User: How can a nanobody grip a site where greasy side chains sit among acidic ones, on helices flanked by loose chain ends? The target is a DUF1871 domain-containing protein from Planctomycetia.

Target sequence: MADLYEVVREAVHTKWDPIGIGESALELGEYDSYVSGLCNLLRSNPSEVEVFGYLWIVETDSLGLMGNRQATEQFAKWLRELVST

Starting nanobody: DVQLVESGGGLVHPGGSLRLSCAASGRTSLVSNVGWFRQAPGKDREFVAAIKVITGSAYYADSVQGRFTISRDNDKNSVYLQMNSLKPEDTAVYYCAASNRPSRLRSASDAAYWGRGTQVTVSS

Folding the sequences together gives this model.
């Protein structure tokens, strides 16, 4: 089975994709630089709010976007559920 | 895409044991939960047991709790169902199932991928 890194990497590119690159996002690896940090956070047993906070900083600060709060909240929930027992 | 192949079914007497295997191949990064459902003649498919791939958390239907154990080997892309203290009512076709959603796989409608099934028969 795929490890956490592989699952999160695919999800960031295919489920979240805040720039909206589309089908080629995963092949281009556009968000690869954020995946390891996100995995480290997910291993720390974070709250959903903490996951959202990380994603929001990536979206609005690192990527310079206006931010889509609803989409980013939904993705944070998806990620938190991924690592819940 | 994801392919699931079951093995290990057969005929055993009541009180016996069997071990089922499910080998996953393809885009296994899509798989979040893997488990087993079963279907007896004339009945709907029912949940048996499943495991969350990332955390290793196992969960069971009440009817098999304490008798069945699910485990995983992520390096071999495989999930196993150890079935002990088998009863005639455990007779069914056992299907490996997997979901691509992170929540627990407790309903057949939650499964995105299915195997072809393996027959388990518990009979005198």
């Amino acid at each position: 089975m795929a490890d956490l890194y592989e699952v999160v990497r695919e999800a960031v590119h295919t489920k979240w994709d805040p720039i909206g690159i589309g089908e080629s996002a995963l092949e281009l690896g556009e968000y690869d630089s954020y995946v390891s940090g996100l995995c480290n956070l997910l291993r720390s047993n974070p709250s959903e709010v903490e996951v959202f906070g990380y994603l929001w900083i990536v979206e609005t600060d690192s990527l310079g976007l206006m931010g889509n709060r609803q989409a980013t909240e939904q993705f944070a929930k998806w990620l938190r559920e991924l690592v819940s027992t | 895409d994801v392919q699931l192949v079951e093995s290990g079914g057969g005929l055993v007497h009541p009180g016996g044991s069997l071990r089922l295997s499910c080998a996953a191949s393809g885009r296994t990064s899509l798989v979040s939960n893997v488990g087993w459902f079963r279907q007896a003649p004339g009945k709907d498919r029912e949940f048996v047991a499943a495991i969350k791939v990332i955390t290793g958390s196992a969960y069971y239907a009440d009817s098999v709790q304490g008798r069945f154990t699910i485990s995983r080997d992520n390096d071999k892309n495989s999930v196993y169902l150890q079935m002990n203290s088998l009863k005639p009512e455990d007779t069914a076709v056992y299907y490996c199932a997997a979901s691509n959603r992170p929540s627990r796989l407790r309903s057949a409608s939650d499964a995105a991928y299915w195997g072809r099934g393996t027959q388990v028969t518990v009979s005198s």

Reply: It has to cover nonpolar surface while leaving polar groups a partner or access to water. Every structure here, and every gain, loss or tie in binding, is a computational estimate rather than a measurement. Residues are numbered sequentially along each chain, not by an antibody scheme.

User: Take the nanobody substitutions S29G/S103D. Ser29 in CDR1 hydrogen-bonds to target Glu10, and Ser103 in CDR3 grazes target Glu81. Is predicted binding stronger or weaker than the parent sequence's?

Reply: Much weaker, with no reliable pose. Glycine lacks the bonding hydroxyl, and aspartate may repel Glu81.

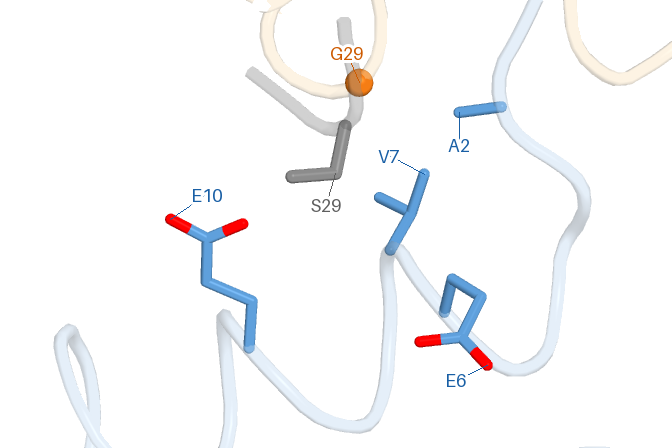
S29G beside target Ala2, Glu6, Val7 and Glu10, with the old side chain gray, the new one orange and target residues blue. These views use one predicted model apiece and draw its polar contacts as dashes; the text goes by what most predictions agree on, which may be fewer bonds.

User: Pro102 in CDR3 rests against target Trp78, Glu81 and Leu82. Would one expect P102S to bind less well?

Reply: Yes, weaker binding is predicted, although serine keeps those neighbors and adds hydrogen bonds to Glu81 and the Trp78 backbone. Proline's rigid, nonpolar ring may be worth more than the extra bonds.

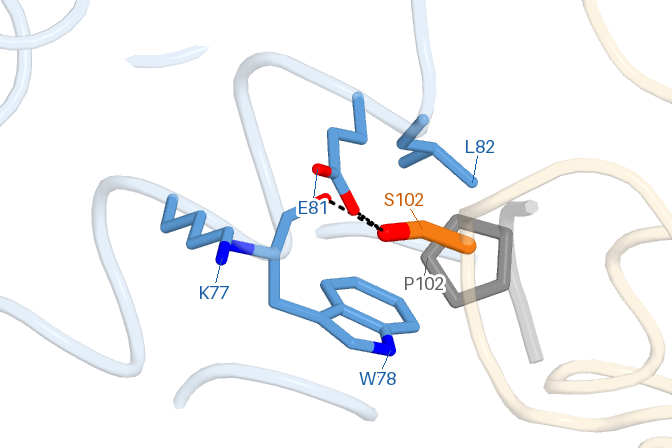
P102S with target Lys77, Trp78, Glu81 and Leu82.

User: P102E/S103L replaces that proline and the serine skimming target Glu81. What is the predicted verdict: help, hindrance or neither?

Reply: A major hindrance, and the model finds no convincing placement. Losing the ring and putting an acid near Glu81 could both hurt, though leucine's share is unknown.

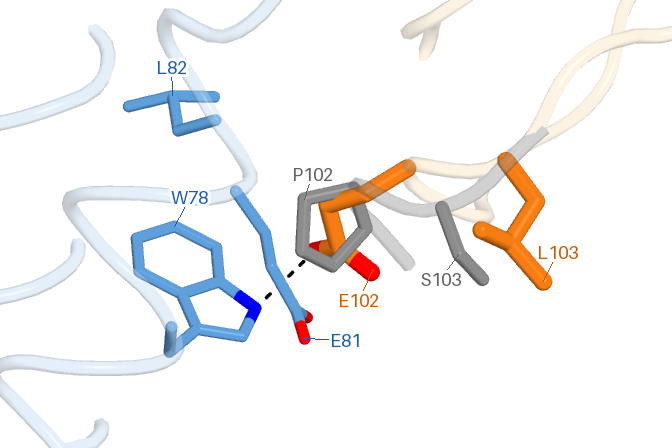
P102E/S103L with target Trp78, Glu81 and Leu82.

User: Lys52 in CDR2 hydrogen-bonds to target Ser84 and to the backbone of Glu81 and Ser84. Does K52W compromise predicted binding?

Reply: Yes, severely; the pose becomes uncertain. Lysine's slender, positive side chain probably suits the backbone oxygens where the target helix ends, and a bulky indole cannot reproduce that.

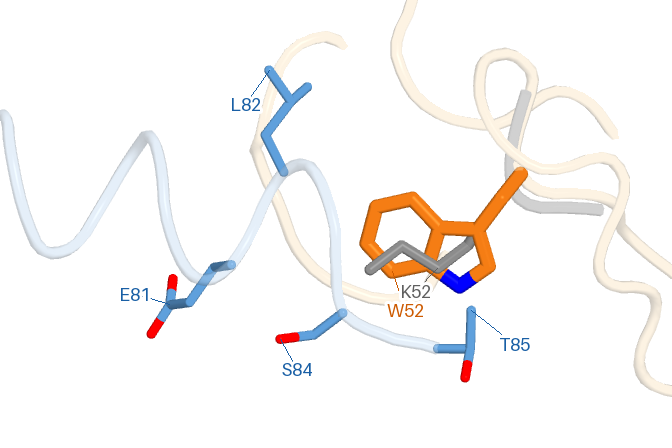
K52W with target Glu81, Leu82, Ser84 and Thr85.

User: In CDR1, Leu30 leans on target Glu10 and Val34 just brushes target Met1. True or false: L30P/V34G weakens predicted binding.

Reply: True, and no dependable pose emerges. Proline restricts the backbone while glycine loosens it, so either could distort the loop.

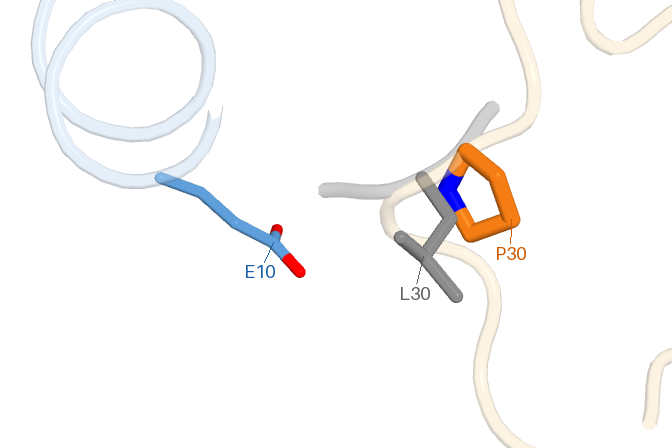
L30P next to target Glu10.

User: K52W/I54Y changes both the hydrogen-bonding lysine and CDR2's Ile54, which nestles against target Leu4, Val7 and Leu82. Stronger or weaker in the prediction?

Reply: Far weaker, without a credible pose. K52W does comparable damage alone, so this says little about the tyrosine.

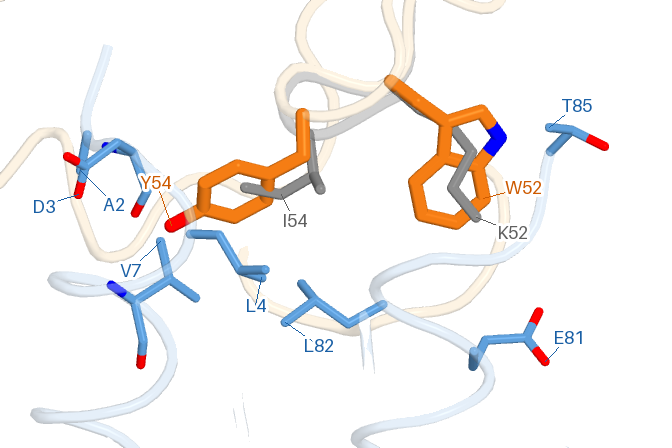
K52W/I54Y laid onto the parent's pose, with target Ala2, Asp3, Leu4, Val7, Glu81, Leu82 and Thr85.

User: Thr55 in CDR2 touches target Val83, and Ser103 lies at the edge of target Glu81. Should we expect poorer binding from T55S/S103V?

Reply: Yes, poorer binding is expected, and the placement is unresolved. Serine lacks a methyl group that may cover Val83, but the valine could also contribute.

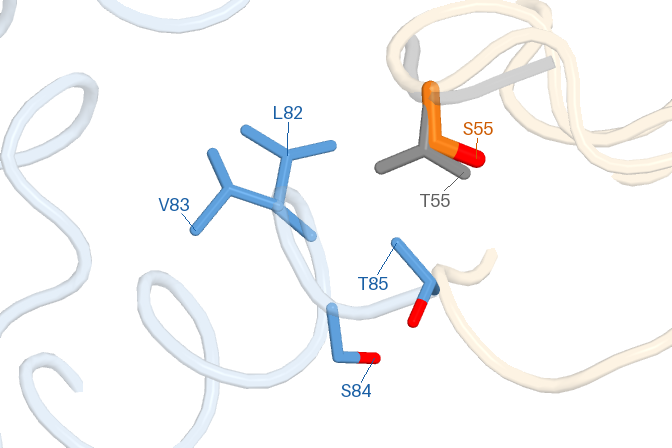
T55S with target Leu82, Val83, Ser84 and Thr85.

User: S29H/K52G replaces the serine bonded to target Glu10 and the lysine bonded to target Glu81 and Ser84. Your verdict from the model?

Reply: A large hindrance, leaving no trustworthy pose. Glycine cannot supply lysine's side-chain bonds, and histidine may fit poorly where serine sits.

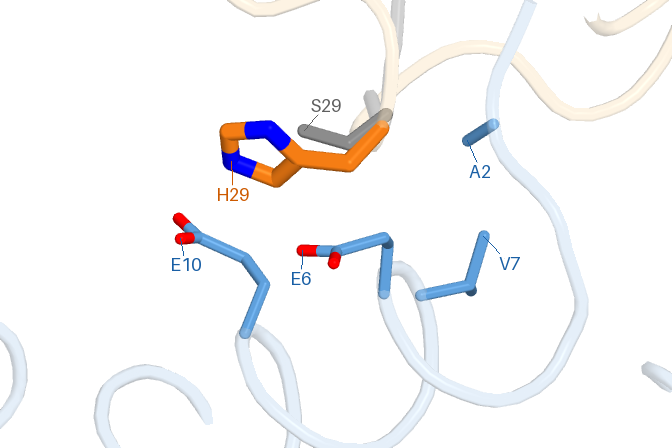
S29H with target Ala2, Glu6, Val7 and Glu10.

User: Arg27 in CDR1 forms a salt bridge with target Glu10. Does R27Y/K52T, which also changes the lysine at the target's helix end, compromise modelled binding?

Reply: Yes, badly, and no clear binding mode remains. Two positive charges disappear opposite an acidic surface, a plausible cause.

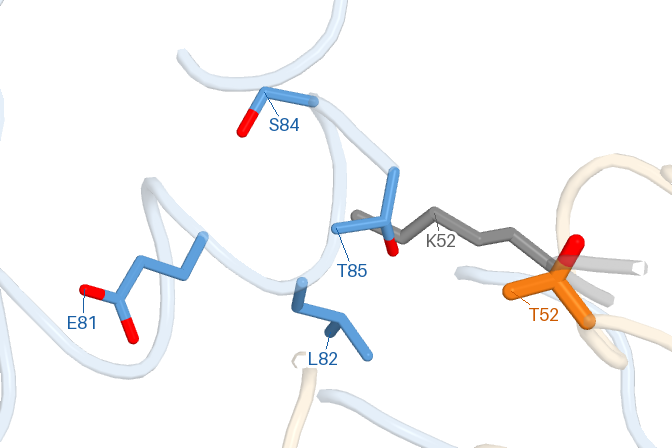
K52T with target Glu81, Leu82, Ser84 and Thr85.

User: S29G/S103T revisits the serines facing target Glu10 and Glu81. True or false: it makes a weaker predicted binder.

Reply: True, again with an unsettled pose. The drop is smaller than with S29G/S103D, which suggests that aspartate at nanobody position 103 carries a cost beyond threonine's.

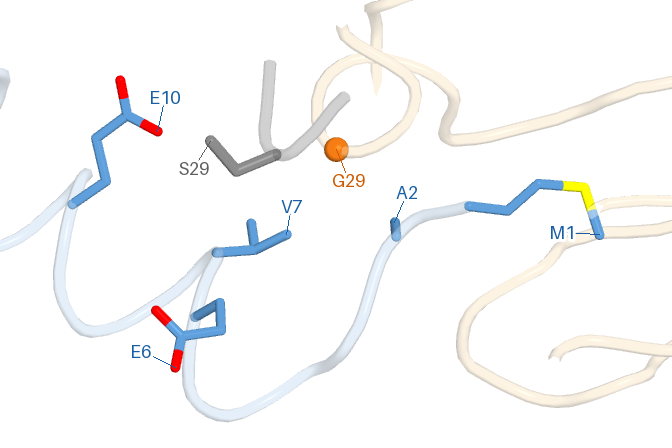
S29G with target Met1, Ala2, Glu6, Val7 and Glu10.

User: V34N alone changes the valine that hardly reaches target Met1. Which word fits its computed binding, stronger or weaker?

Reply: Weaker, with no firm pose. So faint a contact doesn't explain it; valine may instead support the nanobody's own structure beneath CDR1.

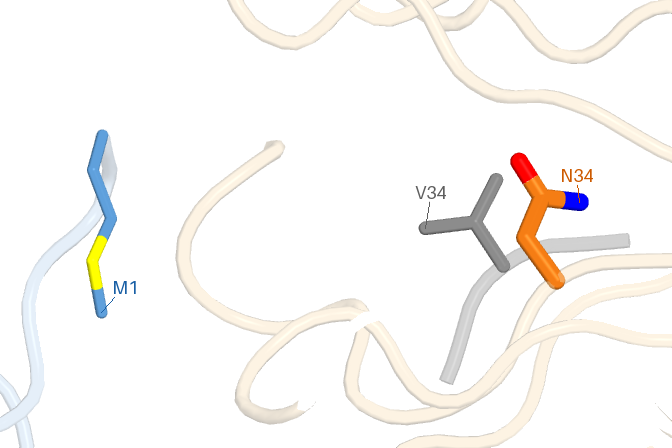
V34N near target Met1.

User: R27K/K52S alters the salt bridge partner of target Glu10 and the lysine bonded to target Glu81 and Ser84. Is this variant predicted to bind less well?

Reply: Yes, much weaker binding is predicted, and the complex is poorly defined. Position 27 stays positive, so suspicion falls on the short serine at 52, though neither substitution is isolated.

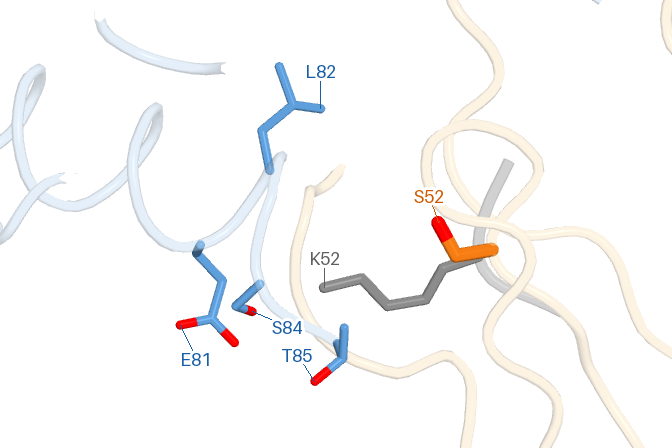
K52S laid onto the parent's pose, with target Glu81, Leu82, Ser84 and Thr85.

User: K52I/S103F puts nonpolar side chains in place of that lysine and the serine bordering target Glu81. Predicted help, hindrance or neither?

Reply: A severe hindrance, with no believable pose. Isoleucine's side chain cannot donate hydrogen bonds, which may leave the target's backbone oxygens unpartnered.

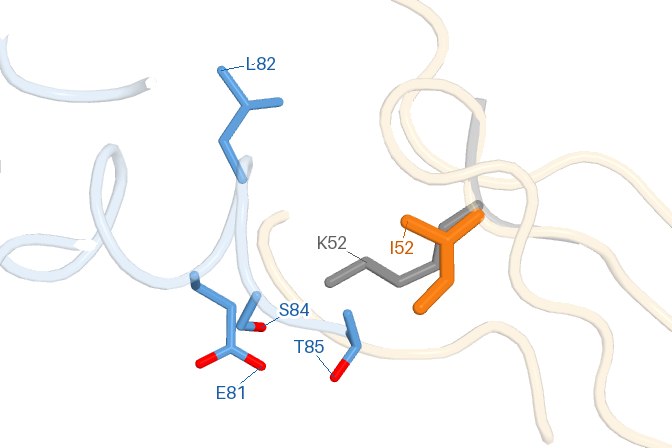
K52I with target Glu81, Leu82, Ser84 and Thr85.

User: Leu30 lies against target Glu10, and Thr55 against target Val83. Does L30F/T55V compromise predicted binding?

Reply: No, it's an improvement, and becomes the parent sequence. Phe30 reaches target Val7, Glu10, Ala11, Lys15 and Trp78, while Val55 keeps the Val83 contact. The ring covers more surface, and valine swaps threonine's hydroxyl for a methyl beside a nonpolar partner; either could account for the gain.

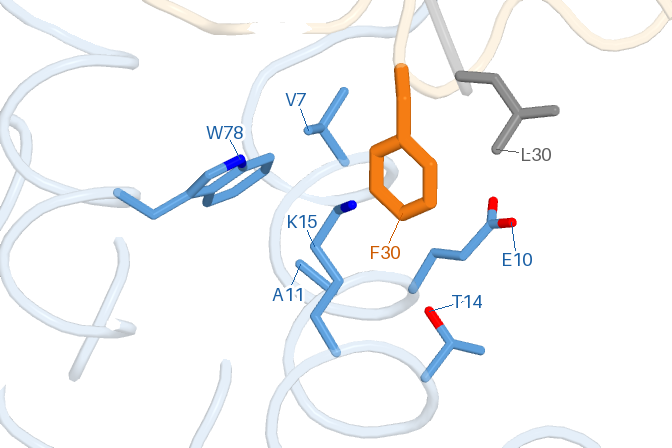
L30F with target Val7, Glu10, Ala11, Thr14, Lys15 and Trp78.

User: Lys52 keeps its bonds and now also touches target Thr85; Pro102 still meets target Trp78, Glu81 and Leu82. True or false: K52H/P102N lowers predicted affinity.

Reply: True. The nanobody shifts: His52 bonds to the target's Leu82 backbone, and Asn102 to its Trp78 backbone. Meanwhile Ser29 loses its bond to target Glu10, and Phe30 leaves target Val7 and Glu10. The new bonds apparently fail to repay those losses.

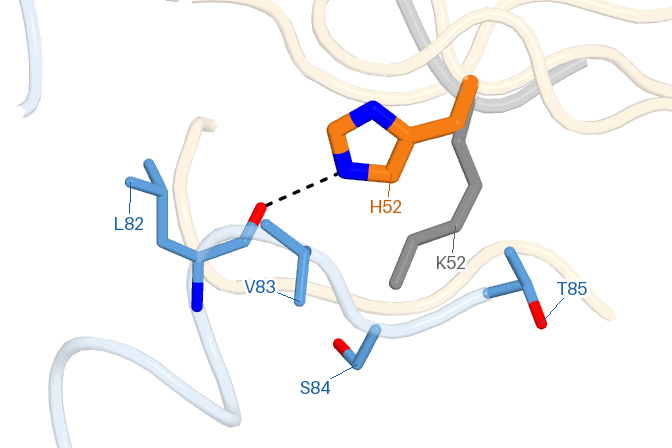
K52H with target Leu82, Val83, Ser84 and Thr85, the old binder laid onto the new pose.

User: Val53 in CDR2 sits against target Met1. Is V53I predicted to bind more strongly or more weakly?

Reply: More strongly, so it joins the parent sequence. Ile53 has the same partner, and the contacts alone don't explain the gain. Its extra carbon may fit methionine more snugly.

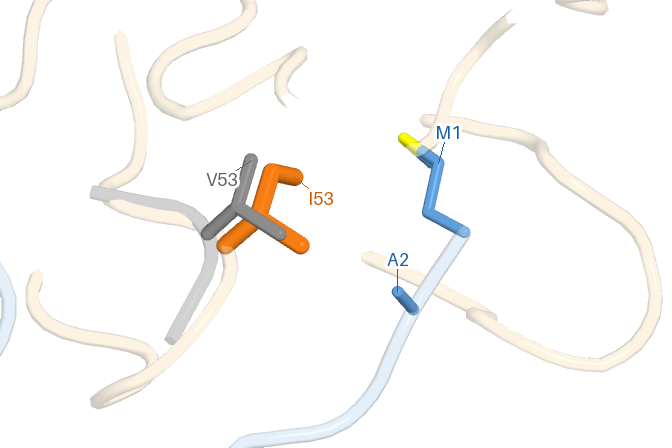
V53I with target Met1 and Ala2.

User: Ile54 now contacts target Asp3, Leu4, Val7 and Leu82. Would one expect I54Y by itself to bind less well?

Reply: Yes, weaker binding is predicted, even though tyrosine keeps those partners and adds target Ala2. A branched aliphatic chain probably fits this patch better than a flat ring with a hydroxyl.

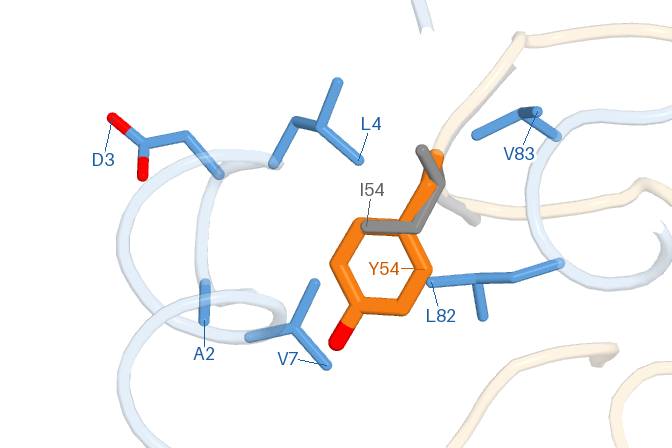
I54Y with target Ala2, Asp3, Leu4, Val7, Leu82 and Val83.

User: Ser57 in CDR2 touches target Thr85. How does the model judge S57H: help, hindrance or neither?

Reply: Neither, really, and the parent sequence keeps serine. Histidine also touches Thr85, at the target's chain end, where there is probably room for either.

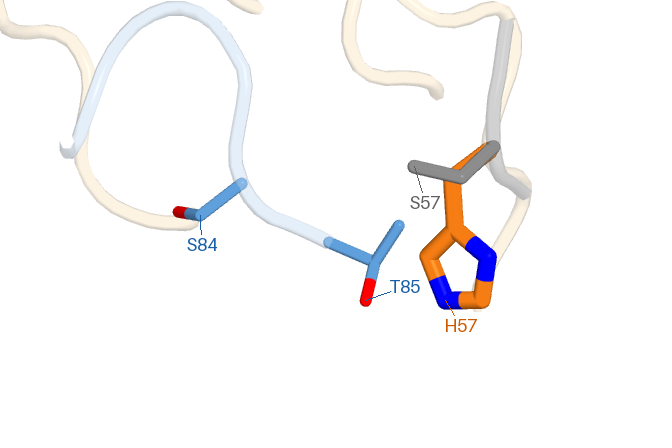
S57H with target Ser84 and Thr85.

User: Ser32 in CDR1 has no lasting contact with the target. Does S32I compromise computed binding?

Reply: No, it improves it and is kept. Ile32 settles against target Val7 and Leu82, likely extending the nonpolar patch that Ile54 covers. Nanobody Arg27 regains its salt bridge to target Glu10, while Phe30 gives up target Val7, Ala11 and Lys15.

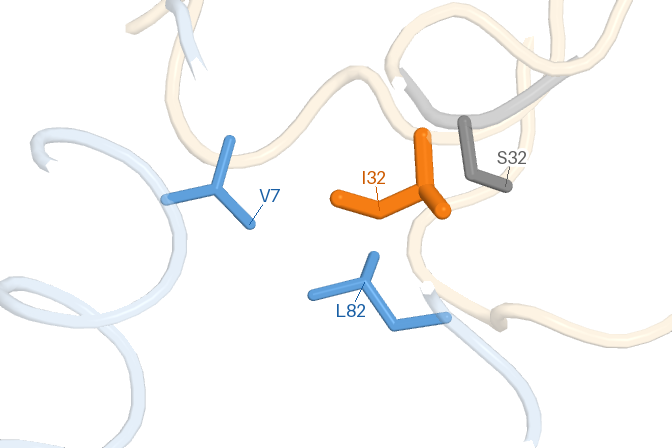
S32I with target Val7 and Leu82.

User: Which design comes out best overall?

Reply: The one carrying L30F/S32I/V53I/T55V. It is predicted to bind far better than the starting nanobody, with a confidently modelled interface.

Final sequence: DVQLVESGGGLVHPGGSLRLSCAASGRTSFVINVGWFRQAPGKDREFVAAIKIIVGSAYYADSVQGRFTISRDNDKNSVYLQMNSLKPEDTAVYYCAASNRPSRLRSASDAAYWGRGTQVTVSS

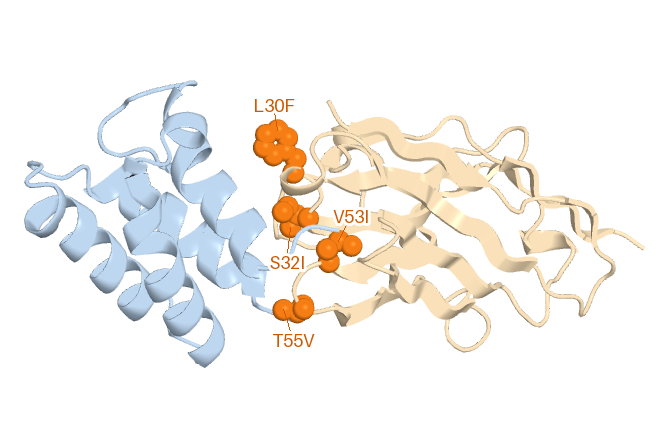
The whole final complex, target pale blue and binder pale orange, with side chains that differ from the start as orange spheres.

User: So what does this target want from a binder?

Reply: The predictions favor branched nonpolar side chains over its greasy surface: nanobody Ile32 and Ile54 on target Val7 and Leu82, and Ile53 on target Met1. Phe30 by target Glu10 and Val55 on target Val83 are favored as a pair, and Pro102 suits target Trp78, Glu81 and Leu82.

Around that core, they favor keeping the nanobody's polar anchors: Lys52 for target Glu81 and Ser84, and Arg27 and Ser29 for target Glu10, though those two are only changed alongside other positions. Nanobody position 57 accepts serine or histidine.

They disfavor every tested replacement of Lys52, Pro102 or Val34, tyrosine at 54, and probably acids facing target Glu81. Extra contacts or hydrogen bonds do not by themselves raise predicted affinity; the side chain's shape and chemistry have to suit its spot.